The target is a bacterial orotate phosphoribosyltransferase.

Target sequence: MSVKEKLKAIICELSYEEREVTLASGRKSNFYFDGKQTTLHARGGLLVGQAFWQEVKKFPAPIDGVGGLTMGADPIATATSIAAQLDGSSVHAFIIRKEPKGHGTGQWLEGRKNLPPGSRVVILEDVTTTGGSSMNAVERAQEEGLVVAGIITLVDREEGAREAIEGAGQVLRTIFTKSEVVG

Starting nanobody, numbered sequentially along the chain: QVQLVESGGGLAQAGGSLRLSCAASGRTEDIDATAWFRQPPGKEREFVAAGIFNGNLEYYADSVKGRFTISRDNAKNTVYLQMNSLKPEDTAVYYCAASPYDDFIPDDDGFYWGQGTQVTVSS

This is the structural model for those sequences.
């Protein structure tokens, strides 16, 4: 089985449930998804790092760092950084805080010392719905002087994020869509 | 482990305004999103607005967009719903809900809901 096939099996076992939810956008959905059940799982985290690193490599220019909004992105960023290092590439992890620090430079980012201004980064997410959180992560990284090459998400809920992200001129790559997880 | 208490409901005339408050206590650091729902008389509970703490994102039902505004005061752990240009159709019990997820509010009993506050808008 491929990395993607193994990862889908774990997501379906641990992260996806057919349960009614109200999306933050107000729309109803039966796709309950908690990505942390996969990304914090020992085998799940290993496969996530491998899957995301494969997508990072598809960007045409070298990527210096990966990260995203805490906490969903945090295990993904570290797992991807480790997978890259094992494959001979140095890609640093970073975290975008919920609230800025009360001092000067590096107000949003943890791990900034390894990623000076001009560093090329990819934003990682466990789930993307409307694209609003994705674009906020892009803006915060850009405010810190980083060049954002694009966004990679573990699951795209297919709720408008691709249109919003691409409409804003950003690249979205997905490991899975909701449709692929559900079958 | 999170308690939500709504306040600020009452009687208003059409065209008037009210501001609802949702005060959170307990393990509030686990909350990533807060939403307002309402239940009109004899109808099912419906989505009104949501605020995602991370990134200050706001979403509104079409029926209230432009009239209602969600906001928050993190120091007080309180979320507000400013309701302007009120209509009789806005009459409902308004509920505050909190979610540990930044992209959805689960509808089951594993998440936190307030007891509601009545809003009545007369002609």

Every structure and binding outcome here comes from computation, not experiment.

## Variant 1: G55V

With G55V, predicted binding goes down sharply. The nanobody's G55, in CDR2, hydrogen-bonds through its backbone to the target's helical N136, and the variant has no reliable placement on the target. Valine branches right beside the backbone, which may suit this spot poorly.

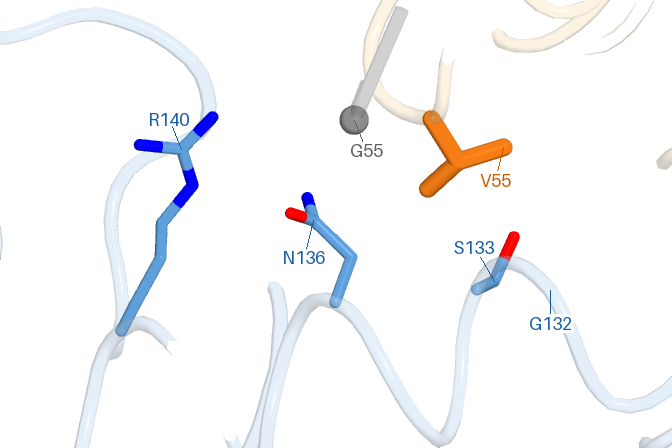
G55V near target G132, S133, N136 and R140, with the old residue gray, the new one orange and target residues blue. Dashes in these pictures mark polar contacts in a single prediction; the discussion ignores those that don't recur across predictions.

## Variant 2: D103I+D107Y

Versus the running best, still the starting design, D103I+D107Y is probably a much weaker binder. In CDR3, D103 pairs backbones with target A24 and forms a salt bridge with target R157, while D107 sits near the like-charged target E20. No dependable complex emerges. Losing the bridge may outweigh any relief from repulsion, though the replacements are not tested separately.

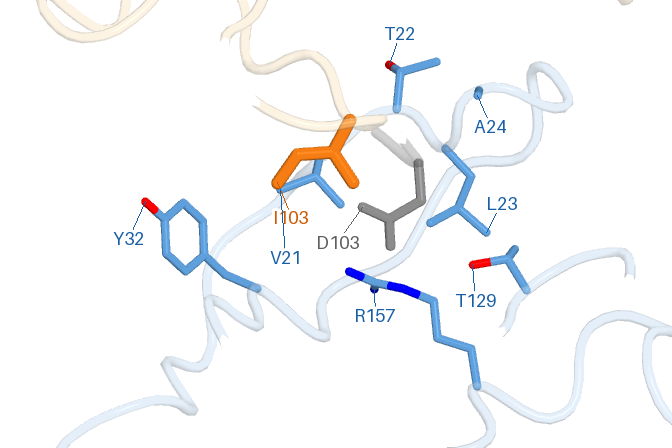
D103I, overlaid on the earlier pose, with target residues including A24 and R157.

## Variant 3: Y101F+F111Y

With Y101F+F111Y, modelled binding suffers badly. CDR3's Y101 rests against target Y32 and D34 and hydrogen-bonds to both, whereas F111 makes no lasting contact. The variant's position is uncertain. Phenylalanine keeps the ring but lacks the hydroxyl, a plausible cause, although F111Y could contribute.

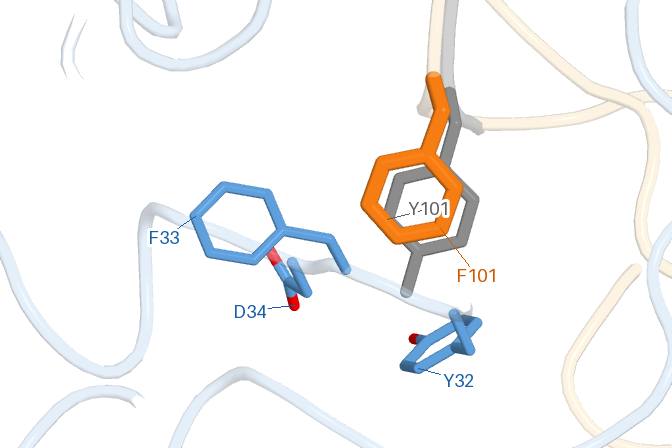
Y101F beside target Y32, F33 and D34.

## Variant 4: F104L+F111S

The predicted effect of F104L+F111S, judged against the running best, is about neutral. CDR3's F104 lies against target V21, L23 and Y32, a hydrophobic patch on strands. Leucine keeps only the L23 contact, and nanobody position 111 still has no steady partner. A fairly large aliphatic side chain apparently can stand in for the ring, but the pair is not carried forward.

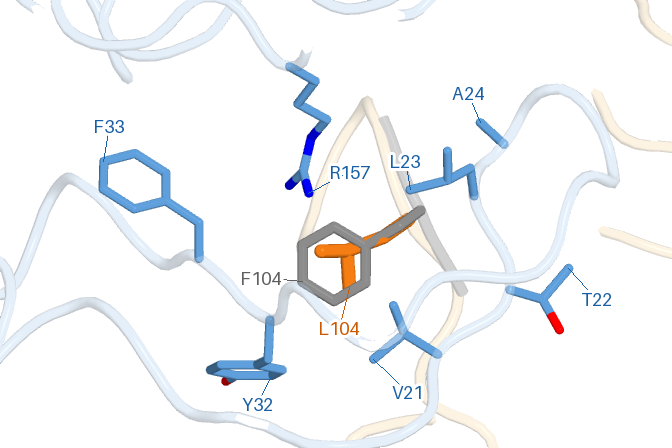
F104L with target residues including V21, L23 and Y32.

## Variant 5: D32N+F104G

For binding to the target, D32N+F104G is predicted to be highly detrimental. Asparagine removes the charge behind the salt bridge from CDR1's D32 to target K98, and glycine removes the side chain covering the hydrophobic patch. Either loss could explain why the variant finds no convincing placement.

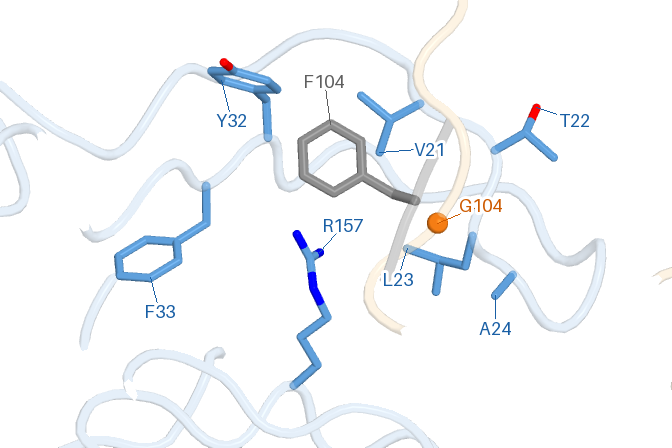
F104G with target residues including V21, L23 and Y32.

## Variant 6: Y59M+D107W

What happens to computed binding with Y59M+D107W is that it falls steeply. CDR2's Y59 touches target A24, S25 and T130, and hydrogen-bonds to T130. Methionine offers neither ring nor hydroxyl, while tryptophan trades the charge near target E20 for considerable bulk. The resulting complex is too uncertain to show which matters.

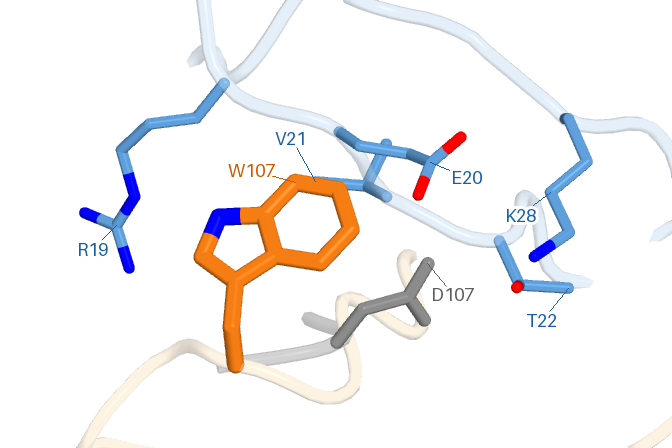
D107W, overlaid on the earlier pose, near target R19, E20, V21, T22 and K28.

## Variant 7: Y101V

Versus the running best, Y101V is expected to bind far more weakly. Valine has neither the reach nor the hydroxyl to reproduce tyrosine's contacts with target Y32 and D34, and no trustworthy arrangement results. Because this replacement comes alone, it points directly to the importance of nanobody Y101.

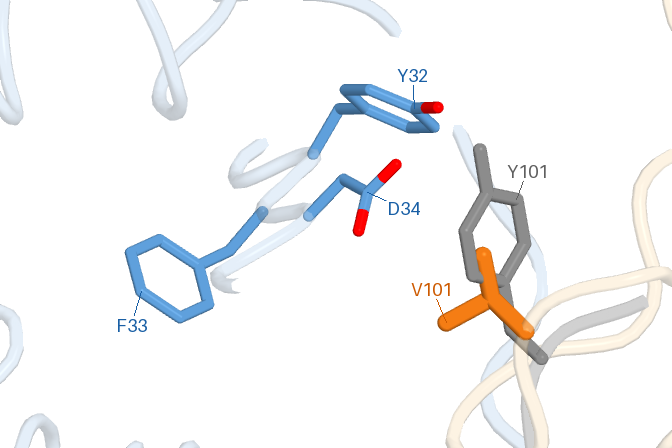
Y101V beside target Y32, F33 and D34.

## Variant 8: A50L+Y59H

With A50L+Y59H, predicted binding suffers greatly. Both CDR2 residues originally touch target A24, and the variant cannot be placed with confidence. Leucine may crowd the space that alanine occupies, or histidine may be too short to reach target T130 as tyrosine does.

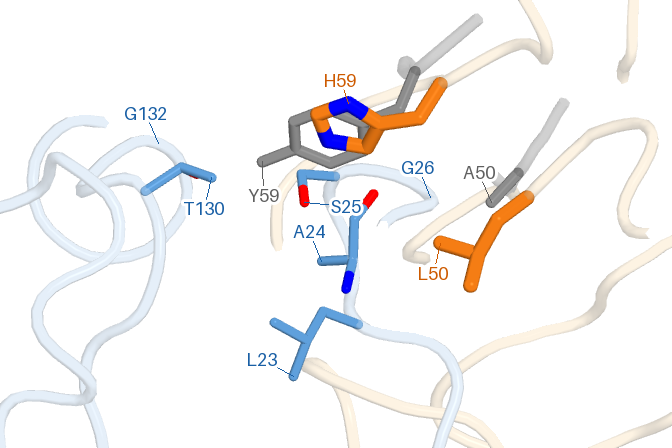
A50L+Y59H with target residues including A24, S25 and T130.

## Variant 9: D103E+F104H

The modelled effect of D103E+F104H is a large reduction in binding. Glutamate preserves the charge facing target R157 but carries it farther out, and histidine brings a polar ring to the hydrophobic patch. Either could disrupt this stretch of CDR3, and without a reliable structure the cause stays open.

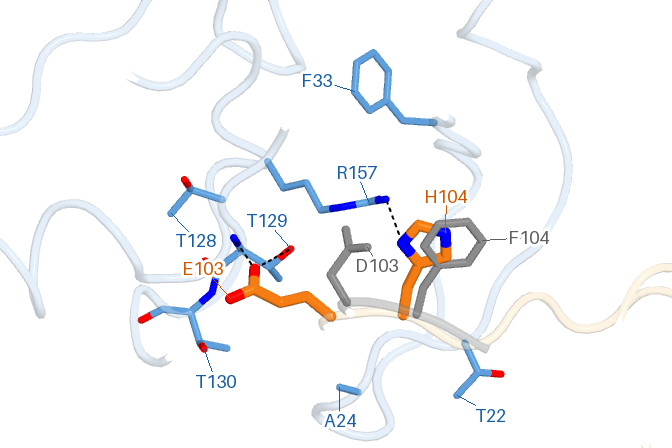
D103E+F104H with target residues including A24, F33, T129 and R157.

## Variant 10: Y101I+F104N

Y101I+F104N is predicted to be very harmful to binding. Both original CDR3 rings lean on target Y32. Isoleucine cannot make tyrosine's side-chain hydrogen bonds, and asparagine is small and polar for a greasy surface, so the lack of a settled pose may reflect both losses.

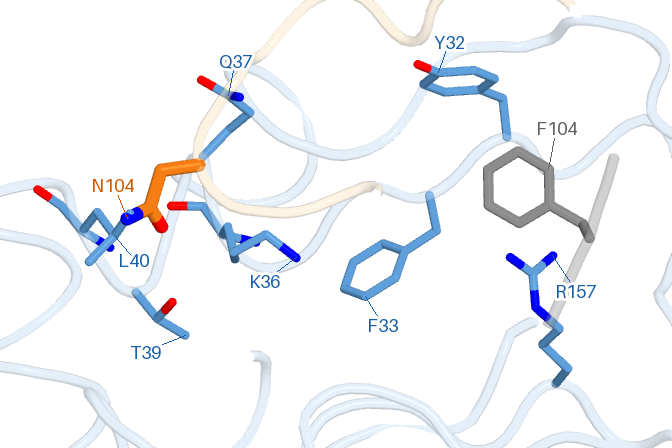
F104N, overlaid on the earlier pose, with target residues including Y32, F33 and R157.

## Variant 11: Y59M

With Y59M alone, computed binding drops a long way. The tyrosine's fit against target A24 and S25 and its hydrogen bond to T130 give way to an ill-defined complex. This replacement is therefore enough to account for variant 6, which leaves the effect of D107W unknown.

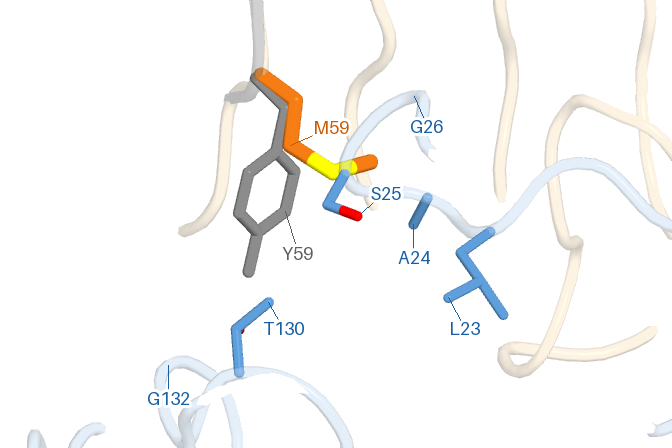
Y59M, overlaid on the earlier pose, with target residues including A24, S25 and T130.

## Variant 12: F104Y

Versus the running best, F104Y is probably by far the weaker binder. Only a hydroxyl is added to the ring that meets target V21, L23 and Y32, yet the nanobody loses its well-defined position. Since leucine is tolerated in variant 4, the patch may lack room or a bonding partner for a polar tip.

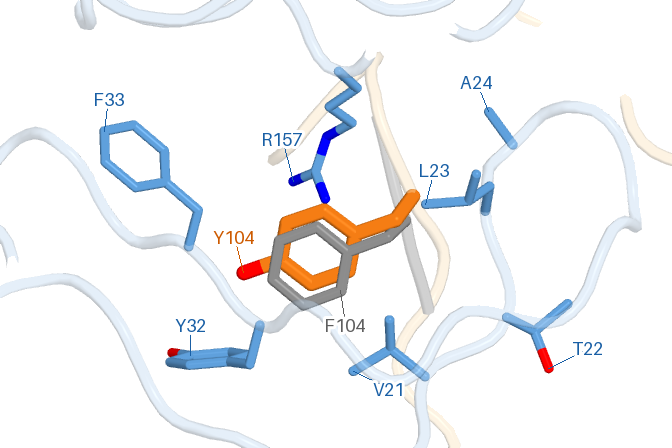
F104Y with target residues including V21, L23 and Y32.

## Variant 13: N54T

With N54T, predicted binding improves greatly. CDR2's N54 touches target L69 and K98 and hydrogen-bonds to the backbone of target T70. Threonine keeps only the L69 contact, while elsewhere nanobody N74 gains a hydrogen bond to target E99. The local contacts do not explain so large a gain, though the compact side chain may let the loop settle differently. This variant becomes the running best.

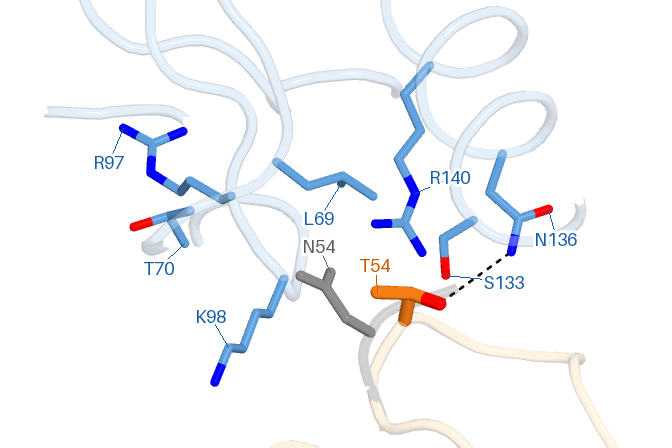
N54T with target residues including L69, T70 and K98.

## Variant 14: D32E+G55L

The predicted effect of D32E+G55L, judged against the N54T running best, is a clear improvement. Nanobody E32 preserves the salt bridge to target K98. Where G55 now only grazes target R140, leucine nestles against target L69, K98, S133 and N136, and its backbone hydrogen-bonds to N136. Elsewhere, nanobody D102 gains a salt bridge to K98 and Y59 gains packing against target T130. Nanobody I52 loses touch with target A24, and F53 with target K98 and E99.

Leucine's added contact surface is a plausible source of the gain, but neither replacement is isolated. It branches farther from the backbone than the valine of variant 1, which may explain the contrast, although the neighboring nanobody residue also differs now. Both replacements join the running best.

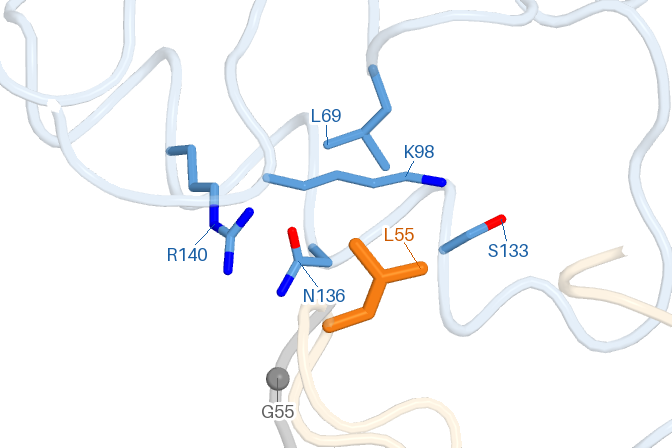
G55L among target L69, K98, S133, N136 and R140.

## Variant 15: F104V

For binding to the target, F104V is predicted to be strongly detrimental. In the running best, nanobody F104 spans target V21, L23, Y32 and F33. Valine reaches only V21, and nanobody D103 loses a hydrogen bond to target T129. Hydrophobicity seems insufficient without the length to cover the patch, and the replacement is not kept.

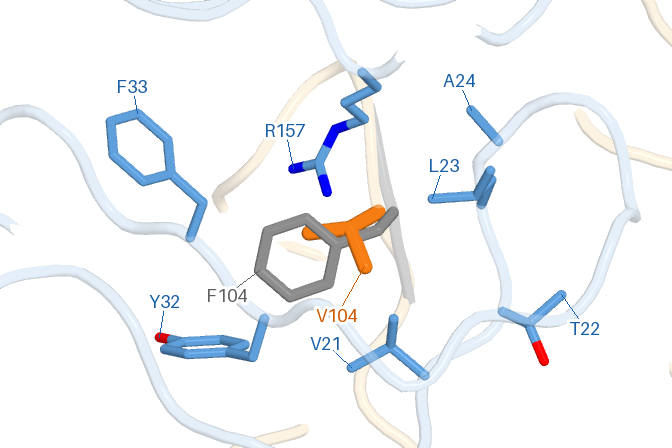
F104V with target residues including V21, L23, Y32 and F33.

## What the predictions favor

The best design overall is variant 14, carrying D32E+N54T+G55L. It has a confidently modelled interface and is predicted to bind far better than the start.

Final sequence: QVQLVESGGGLAQAGGSLRLSCAASGRTEDIEATAWFRQPPGKEREFVAAGIFTLNLEYYADSVKGRFTISRDNAKNTVYLQMNSLKPEDTAVYYCAASPYDDFIPDDDGFYWGQGTQVTVSS

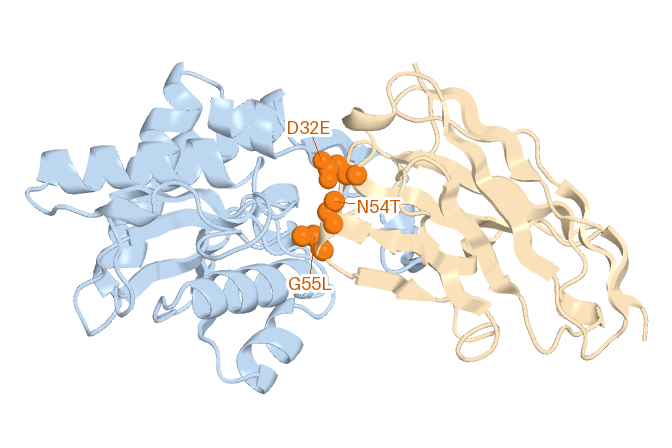
The final complex, with the target pale blue, the nanobody pale orange and side chains that differ from the start as orange spheres.

The predictions favor tyrosine at nanobody positions 59 and 101, where it combines packing with hydrogen bonds to target T130 and to target Y32 and D34, respectively. Position 104 needs a sizable nonpolar side chain, either phenylalanine or apparently leucine, for the patch around target L23. In CDR2, threonine at 54 gives the clearest gain, and leucine at 55, tested together with glutamate at 32, fits between target L69 and the helix carrying N136.

Acidic nanobody residues meet the target's positive charges: 32 and 102 face K98, 103 faces R157 and 108 faces R19. Nanobody D103 and I105 also pair backbones with target A24 and T22, and framework F37 and F47 cover T22, though these contacts are not probed in isolation.

The predictions disfavor giving up either tyrosine, placing a small or polar residue at 104, and using valine at 55, at least beside N54. Replacements at 50, 103 and 107 appear only in poorly performing pairs, so they call for caution while their individual effects remain unknown.